The binder, a nanobody, covered a mostly helical face of a hemerythrin-like domain-containing protein from Magnetospirillum, along with the neighbouring N-terminal loop. This surface combined hydrophobic side chains with several acidic ones. All structures and binding changes described here came from a computational model assessing predicted interfaces, not from measurements.

Target sequence: MDGLNVGVAALDEAHRDMFYLMGDLSEAVHAKSVRAALAMARDFVAKVEGHFDVEGEMMTRLGFPGAAVHQAKHAATRDKVIDLERALSDENLGLASSILGELESVYFRELLNEDMILANYSSAQAS

Starting binder: DVQLVESGGGLVQPGGSLRLSCAASESISSIRYMAWYRQGPGEQRELVAVISRNGRANYADSVKGRFTISRDNAKNMVYLLMSNLRPEDTAVYYCNRISGGPWGQGTQVTVSS

The two are predicted to dock like this:
């Protein structure tokens, strides 16, 4: 049983992928492996965008009343992920580490609050 | 596998406080994220609080401002300080590493007037 699950398979898969990439990325930054960290960050950007696309389609399909708030948080997260990639491209590991810490907090707040709400709404609509 | 033993639960009146403890069988210092979950009667297990290796904590909105997660890597302990408890907090509380693993028996918290 995975402790990251909200009960919707597509969301749970994306959350797991982002969790492991975020962990690997953190380790690469700590090890000062700039090239590896940058490759991981680019993959992380792709996973984050894919996750947001799935959530966006889901919210539209369901008429989810919290969609606007959810999308605003997506936009802010996209900006941070872009800044992380840029910091790594500039080999600014201190800034990269700081941004990654902020992304960890955003990830868990979104999982704990926003994605659980969406998953519960989805389940209620199916009943 | 890390064995986890939860303790510190009990019966408490609304507005009361409890401190839950989670003892790990192995070092937790390298474990990136430790967490508390809870499962109320007839409900799915929900993530309540997460603490990273560097001490950064995140909370579900339902408990934010009332619960505090902490970890003591030297003692291999994770804690959940719960204050201003409400009947809705009644649940079995579990700790686990965020990436998963065997669940412990949990510790029952009952908030009843």
């Amino acid at each position: 049983m995975d402790g990251l699950n909200v009960g919707v398979a597509a969301l749970d898969e994306a959350h797991r992928d982002m969790f492991y990439l975020m962990g690997d990325l953190s380790e690469a930054v700590h090890a000062k492996s700039v090239r590896a960290a940058l490759a991981m960050a680019r993959d992380f950007v792709a996973k984050v965008e894919g996750h947001f696309d799935v959530e966006g389609e889901m919210m539209t399909r369901l008429g989810f009343p919290g969609a606007a708030v959810h999308q605003a948080k997506h936009a802010a997260t996209r900006d941070k992920v872009i800044d992380l990639e840029r910091a790594l491209s500039d080999e600014n590991l201190g800034l990269a580490s700081s941004i990654l810490g902020e992304l960890e907090s955003v990830y868990f707040r979104e999982l704990l609050n926003e994605d659980m709400i969406l998953a519960n709404y989805s389940s209620a609509q199916a009943s | 596998d890390v064995q986890l033993v939860e303790s510190g639960g009990g019966l408490v009146q609304p507005g009361g406080s409890l401190r839950l403890s989670c003892a790990a069988s192995e070092s937790i210092s390298s474990i990136r994220y430790m967490a508390w979950y809870r499962q109320g009667p007839g409900e799915q297990r929900e993530l309540v609080a997460v603490i990273s290796r560097n001490g950064r904590a995140n909370y579900a909105d339902s408990v934010k401002g009332r619960f505090t997660i902490s970890r003591d890597n030297a003692k291999n302990m994770v804690y959940l300080l719960m204050s201003n408890l409400r009947p809705e907090d009644t649940a079995v509380y579990y700790c686990n590493r965020i990436s998963g693993g065997p669940w412990g028996q949990g510790t029952q918290v009952t908030v009843s007037s």

Residues are numbered sequentially along each chain, without an antibody numbering scheme. Every substitution was in the binder and was made on the baseline, the best design up to that point.

## Variant 1: N58H/S99A

Binder N58, in CDR2, lay against target S105 and F108, while S99, in CDR3, touched target F19. The variant was predicted to associate far more readily than the starting design and became the baseline. In a shifted pose, H58 met target G101, E104 and S105, hydrogen-bonding to E104, and A99 touched both L4 and F19 of the target. The added bond and the nonpolar methyl group may both have helped.

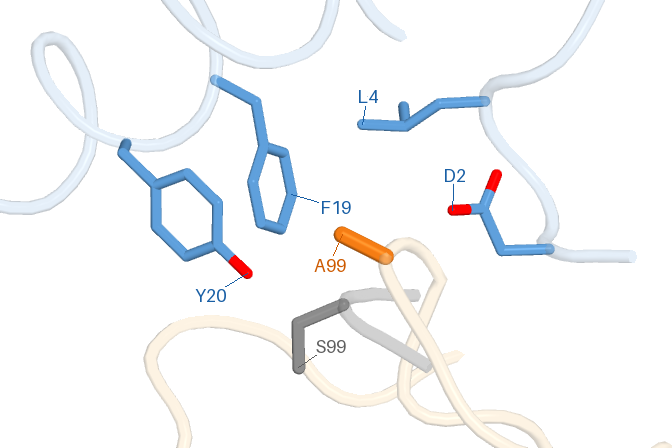
S99A beside target L4 and F19, with the old side chain gray, the new one orange and target residues blue. Each close-up shows one of several predicted models, with close polar atoms joined by dashes; a bond that most other predictions lack is treated as absent in the text.

## Variant 2: I98K

Binder I98, in CDR3, nestled against target L4, F19 and F108 and hydrogen-bonded, backbone to backbone, with the target's N-terminal loop. With lysine there, predicted affinity fell sharply. No reliable pose emerged, probably because this hydrophobic patch offered a charge little compensation for losing water.

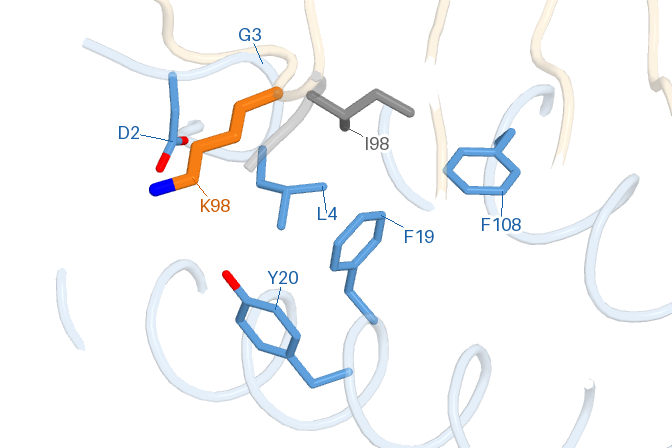
I98K laid onto the earlier pose, near target L4, F19 and F108.

## Variant 3: R32Y/Y33E

In CDR1, binder R32 touched target G23 and formed a salt bridge with D24. Binder Y33 contacted target F19, M22, G23, E104 and F108, hydrogen-bonding to E104. The model made this a much poorer binder than the baseline and could not place it confidently. Trading a well-packed ring for a carboxylate beside target E104 was a plausible cause, though not an isolated one.

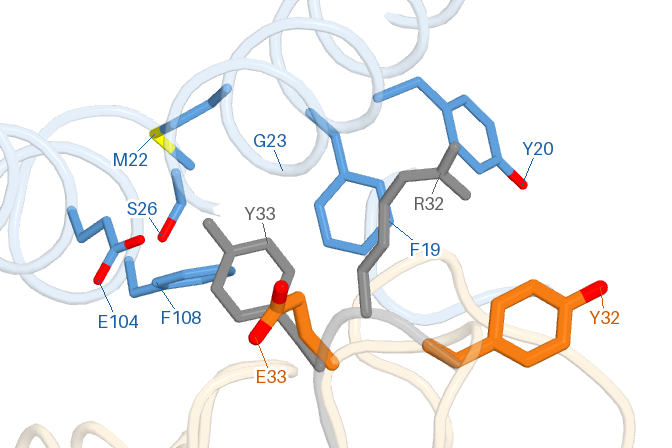
R32Y/Y33E laid onto the earlier pose, near target F19, G23, E104 and F108.

## Variant 4: G101K

Binder G101, in CDR3, had no lasting contact with the target. Predicted affinity was well down. The lysine found no partner either, and binder I98 lost its backbone bond to target G3. Local contacts did not explain the result; the loop may have needed glycine's flexibility.

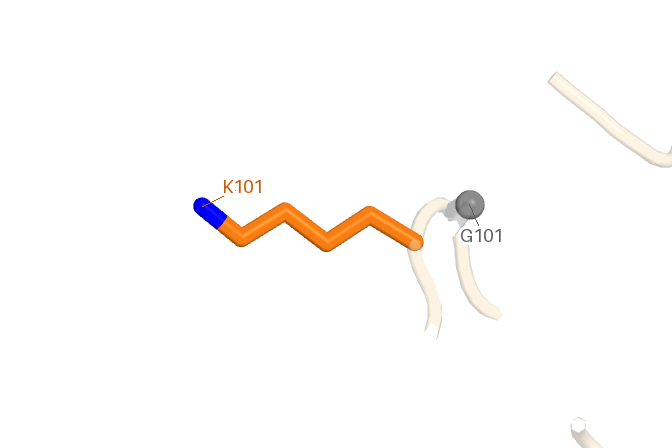
G101K with the old binder laid onto the new pose and no target residue close enough to draw.

## Variant 5: H58N/G100A

Binder H58 held its hydrogen bond to target E104, while G100, in CDR3, only grazed target D2. Relative to the baseline, the pair greatly weakened the modelled association. N58 touched only target S105, and A100 still just brushed D2. Losing the E104 bond probably mattered, though alanine might also have strained the loop.

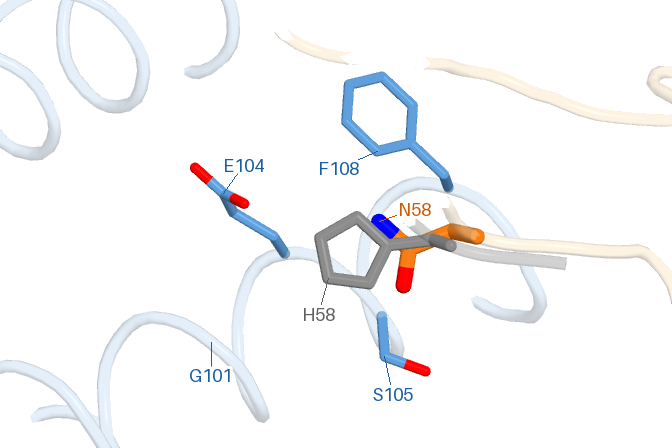
H58N beside target G101, E104, S105 and F108.

## Variant 6: H58V/A99R

Binder H58 rested on target G101, E104 and S105, and A99 on target L4 and F19. The computed verdict was a large impairment. V58 contacted target S105, F108 and R109 but could not bond to E104, while R99 reached target M1, F19 and Y20 and left L4. Either loss could have been responsible.

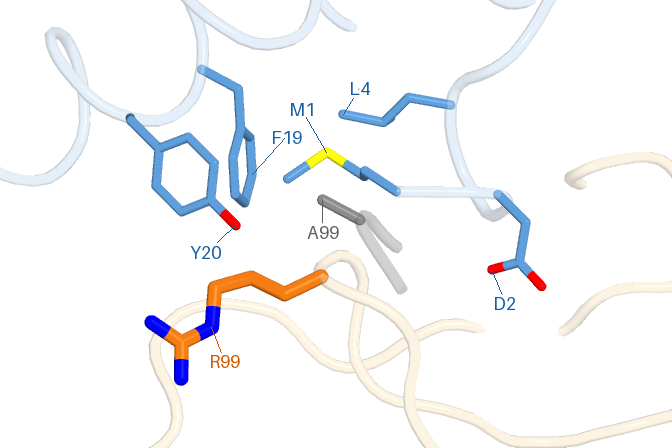
A99R among target M1, L4, F19 and Y20.

## Variant 7: V50Y/N54Y

In CDR2, binder V50 touched target F108 and N54 touched target H30. This variant was expected to associate far less readily than the baseline. Its pose was uncertain, so crowding by one or both larger rings remained only a guess.

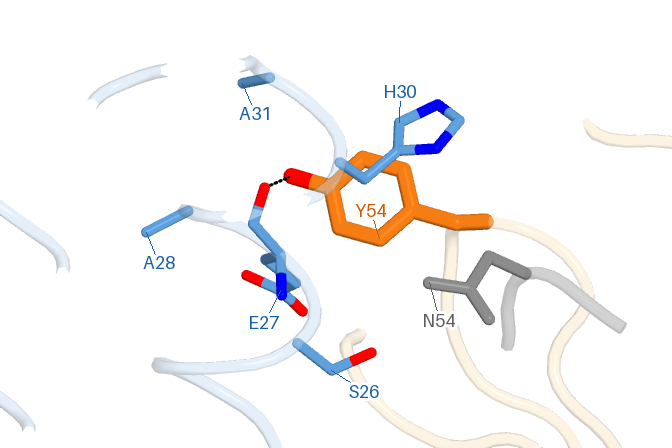
N54Y near target E27 and H30.

## Variant 8: G101R

This variant again replaced binder G101, which had no stable partner on the target. Predicted affinity dropped steeply. R101 reached target M1, but binder contacts with target M22, H30 and R109 disappeared. As with lysine, an indirect effect through the loop seemed plausible.

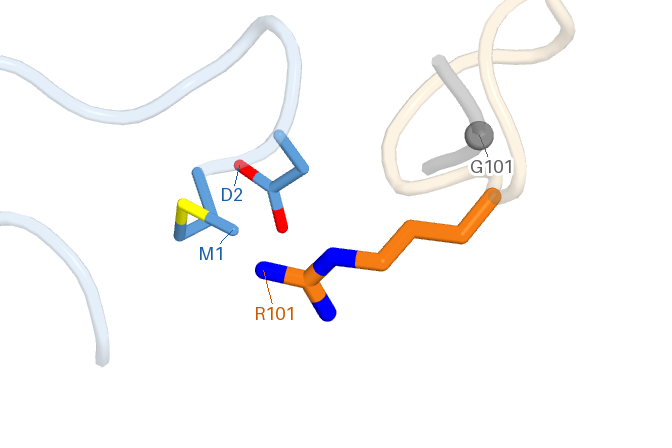
G101R near target M1 and D2.

## Variant 9: H58N/G100S

Binder H58 was bonded to target E104, and G100 sat at the fringe of target D2. The prediction was a poorer binder than the baseline. N58 hydrogen-bonded to target S105 and touched F108, while S100 made no persistent contact. The new bond may have partly replaced the old, although position 100 confounded the comparison.

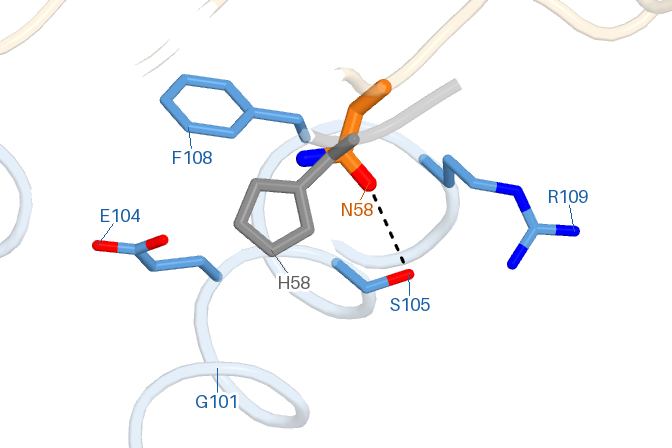
H58N beside target E104, S105 and F108.

## Variant 10: N54H/A99N

Binder N54 leaned on target H30, and A99 on target L4 and F19. Predicted affinity was roughly flat, and the baseline stayed. H54 kept the H30 contact and added a hydrogen bond to target E27, whereas N99 retained only F19. A gain and a loss may have cancelled.

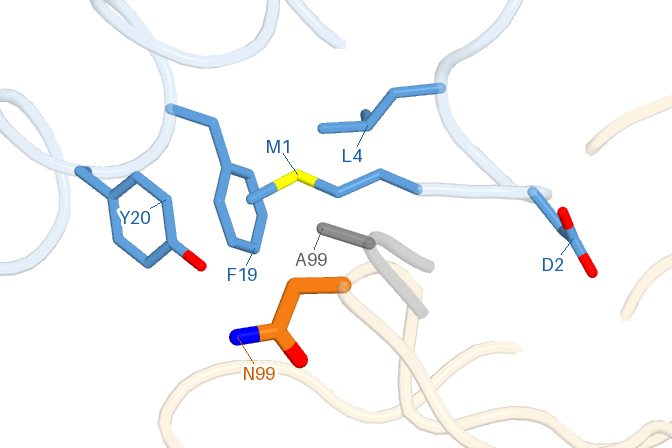
A99N near target L4 and F19.

## Variant 11: R32Y

Binder R32 touched target G23 and paired with the charge of D24. Relative to the baseline, tyrosine strengthened the modelled association, and this variant became the new baseline. Y32 spread across target Y20, G23, D24 and E27 and hydrogen-bonded to D24. Broader packing apparently outweighed the salt bridge, which also pointed to Y33E as the problem in variant 3.

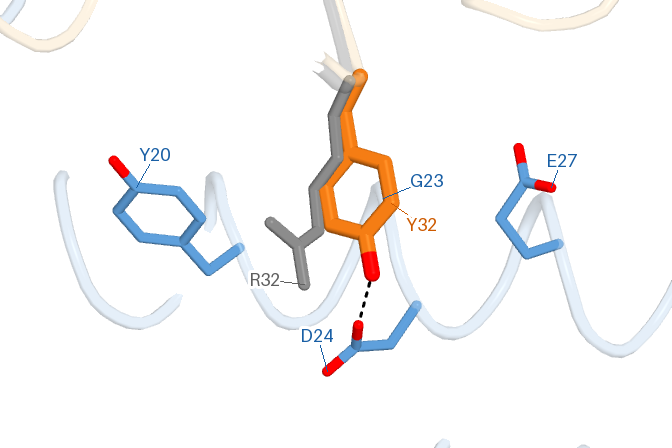
R32Y against target Y20, G23, D24 and E27.

## Variant 12: I98E

Binder I98 sat among target G3, L4, F19 and F108. The computed verdict was a severe impairment, without a dependable pose. Both charges had now fared badly here, suggesting that the patch needed a nonpolar partner.

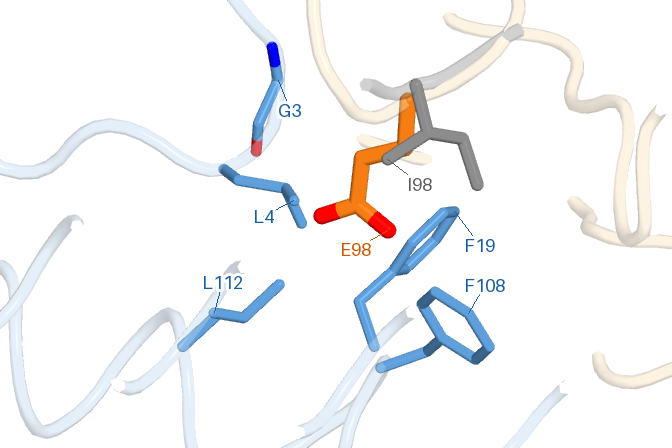
I98E laid onto the earlier pose, near target L4, F19 and F108.

## Variant 13: N54D/A99S

In the current baseline, binder N54 hydrogen-bonded to target E27 and touched H30, while A99 contacted target L4 and F19. The variant was predicted to associate much less readily, and no convincing pose was found. Aspartate may have repelled target E27, but the serine's share was unknown.

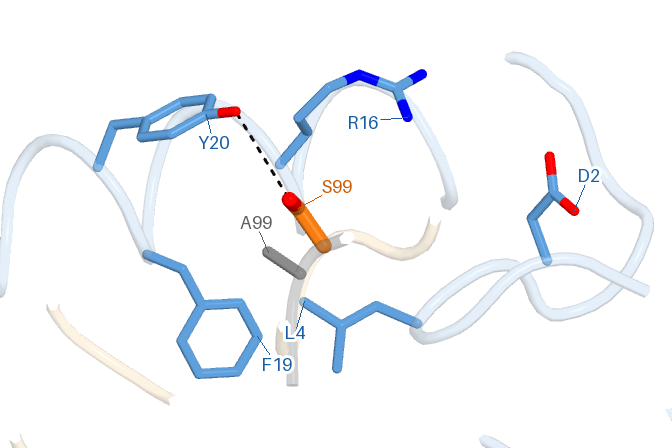
A99S near target L4 and F19.

## Variant 14: R53I/A99F

Binder R53, in CDR2, formed a salt bridge with target E27, and A99 lay against target L4 and F19. Expected affinity fell a long way. I53 lost hold of the target. F99 added target H15 and R16 to its contacts, but binder Y32 left target Y20 and D24. The missing salt bridge or displacement by the bulky ring could account for this.

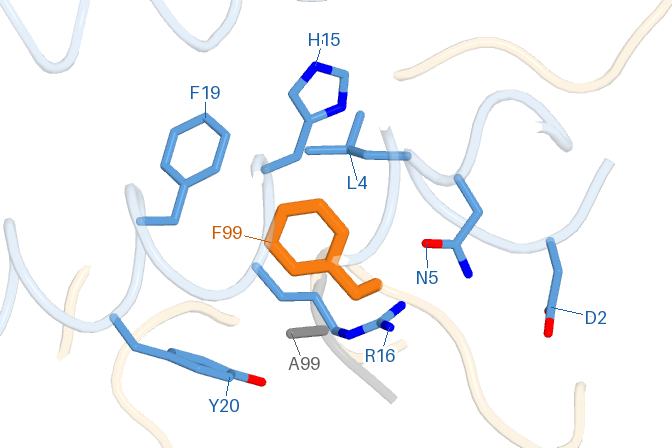
A99F among target L4, H15, R16 and F19.

## Variant 15: Y32K/I98F

Binder Y32 covered target Y20, G23, D24 and E27, while I98 occupied the hydrophobic patch and bonded to the backbone of target G3. The model indicated a far poorer binder. K32 formed a salt bridge with target D24 but gave up Y20 and E27. F98 kept target L4, F19 and F108 but lost the backbone bond. Both changes may have loosened the fit.

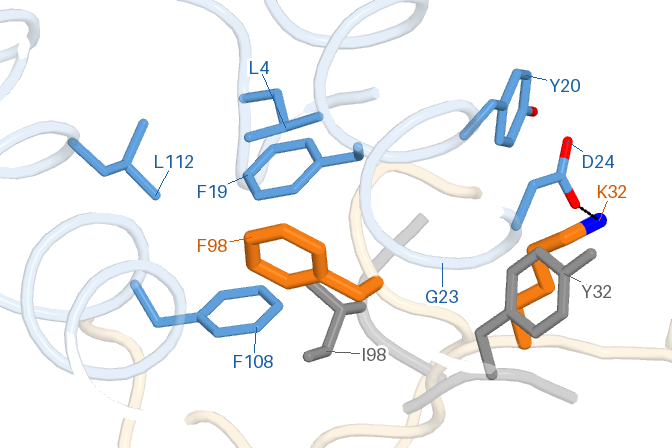
Y32K/I98F near target L4, F19, Y20, D24 and F108.

## Variant 16: Y33T/N54G

Binder Y33 lay between target F19 and F108 and bonded to E104, while N54 bonded to target E27. Predicted affinity was sharply down, and the pose was unresolved. Both replacements were smaller, so they probably left those contacts unfilled.

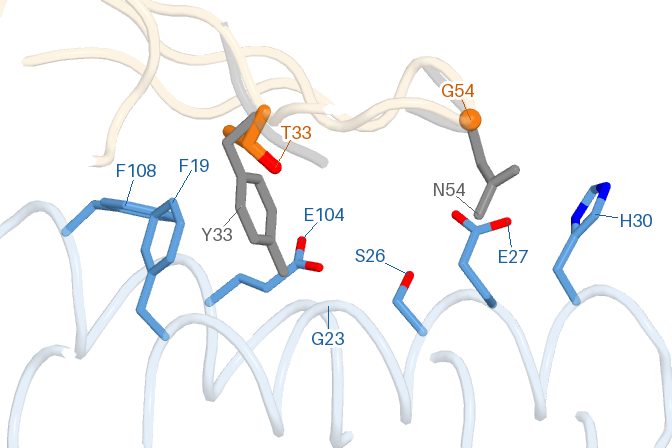
Y33T/N54G laid onto the earlier pose, near target F19, E27, H30, E104 and F108.

## Variant 17: N54D

Binder N54, bonded to target E27 and touching H30, was now changed alone. Relative to the baseline, aspartate greatly weakened the predicted association. D54 lost the E27 bond and scarcely reached H30, and in the shifted pose binder Y32 left target Y20 and D24. Repulsion between the carboxylates was the likely cause, and could by itself have explained variant 13.

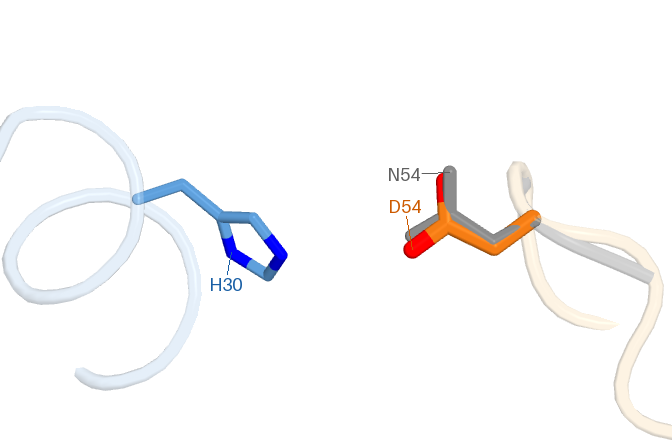
N54D near target H30, with the old binder laid onto the new pose.

## Variant 18: Y33H

Binder Y33 touched target F19, M22, G23 and F108 and hydrogen-bonded to E104. The model's verdict was again a large impairment, with no trustworthy pose. Histidine, though aromatic, was probably too short and polar to supply both the packing and the bond.

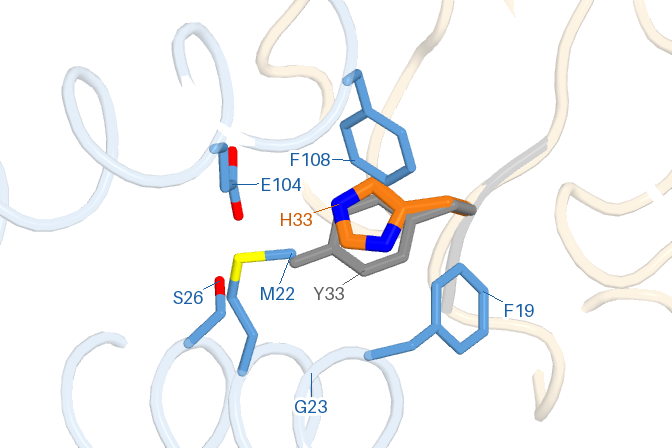
Y33H laid onto the earlier pose, near target F19, M22, E104 and F108.

## Variant 19: Y33N/R53K

Binder Y33 linked the target's hydrophobic patch to E104, and R53 paired with target E27. The variant was predicted to associate far less readily and could not be positioned with confidence. Lysine preserved the charge, so the other results at position 33 made the missing tyrosine the stronger suspect.

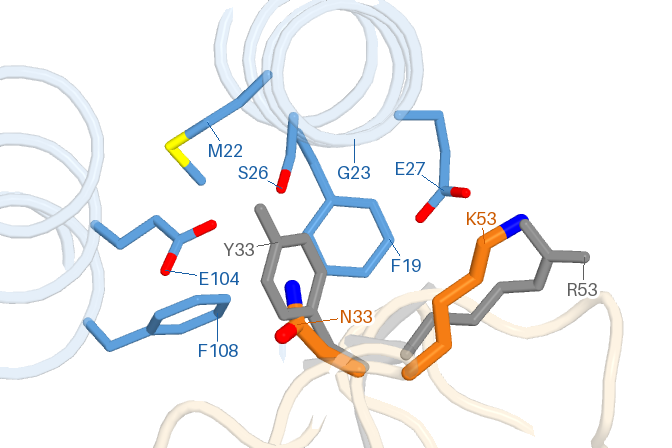
Y33N/R53K laid onto the earlier pose, near target F19, E27, E104 and F108.

## What the target wanted

The best design was variant 11, carrying R32Y/N58H/S99A. It had a confidently modelled interface and was predicted to bind far better than the starting design.

Final binder: DVQLVESGGGLVQPGGSLRLSCAASESISSIYYMAWYRQGPGEQRELVAVISRNGRAHYADSVKGRFTISRDNAKNMVYLLMSNLRPEDTAVYYCNRIAGGPWGQGTQVTVSS

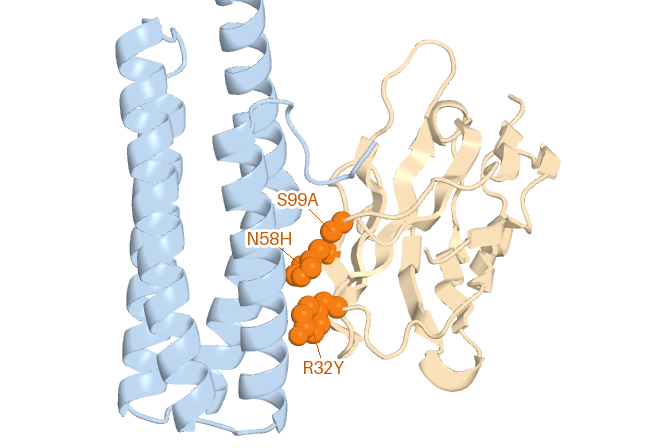
The final complex, with the target pale blue, the binder pale orange and side chains that differ from the start as orange spheres.

The predictions favored a hydrophobic centre, with binder Y33 and I98 against target F19 and F108, supported by binder L47 and V50. Tyrosine at 33 and isoleucine at 98 outperformed every alternative tried. A small side chain appeared to suit binder position 99, beside target L4, although it was never varied alone.

Around that centre, the predictions favored side chains that both packed and donated hydrogen bonds to the target's acids: binder Y32 to D24, H58 to E104, and R53 and N54 to E27, with histidine a possible alternative at 54. They disfavored a charge at binder position 98, an acid at 54, smaller residues at 33, and lysine or arginine in place of the binder's G101.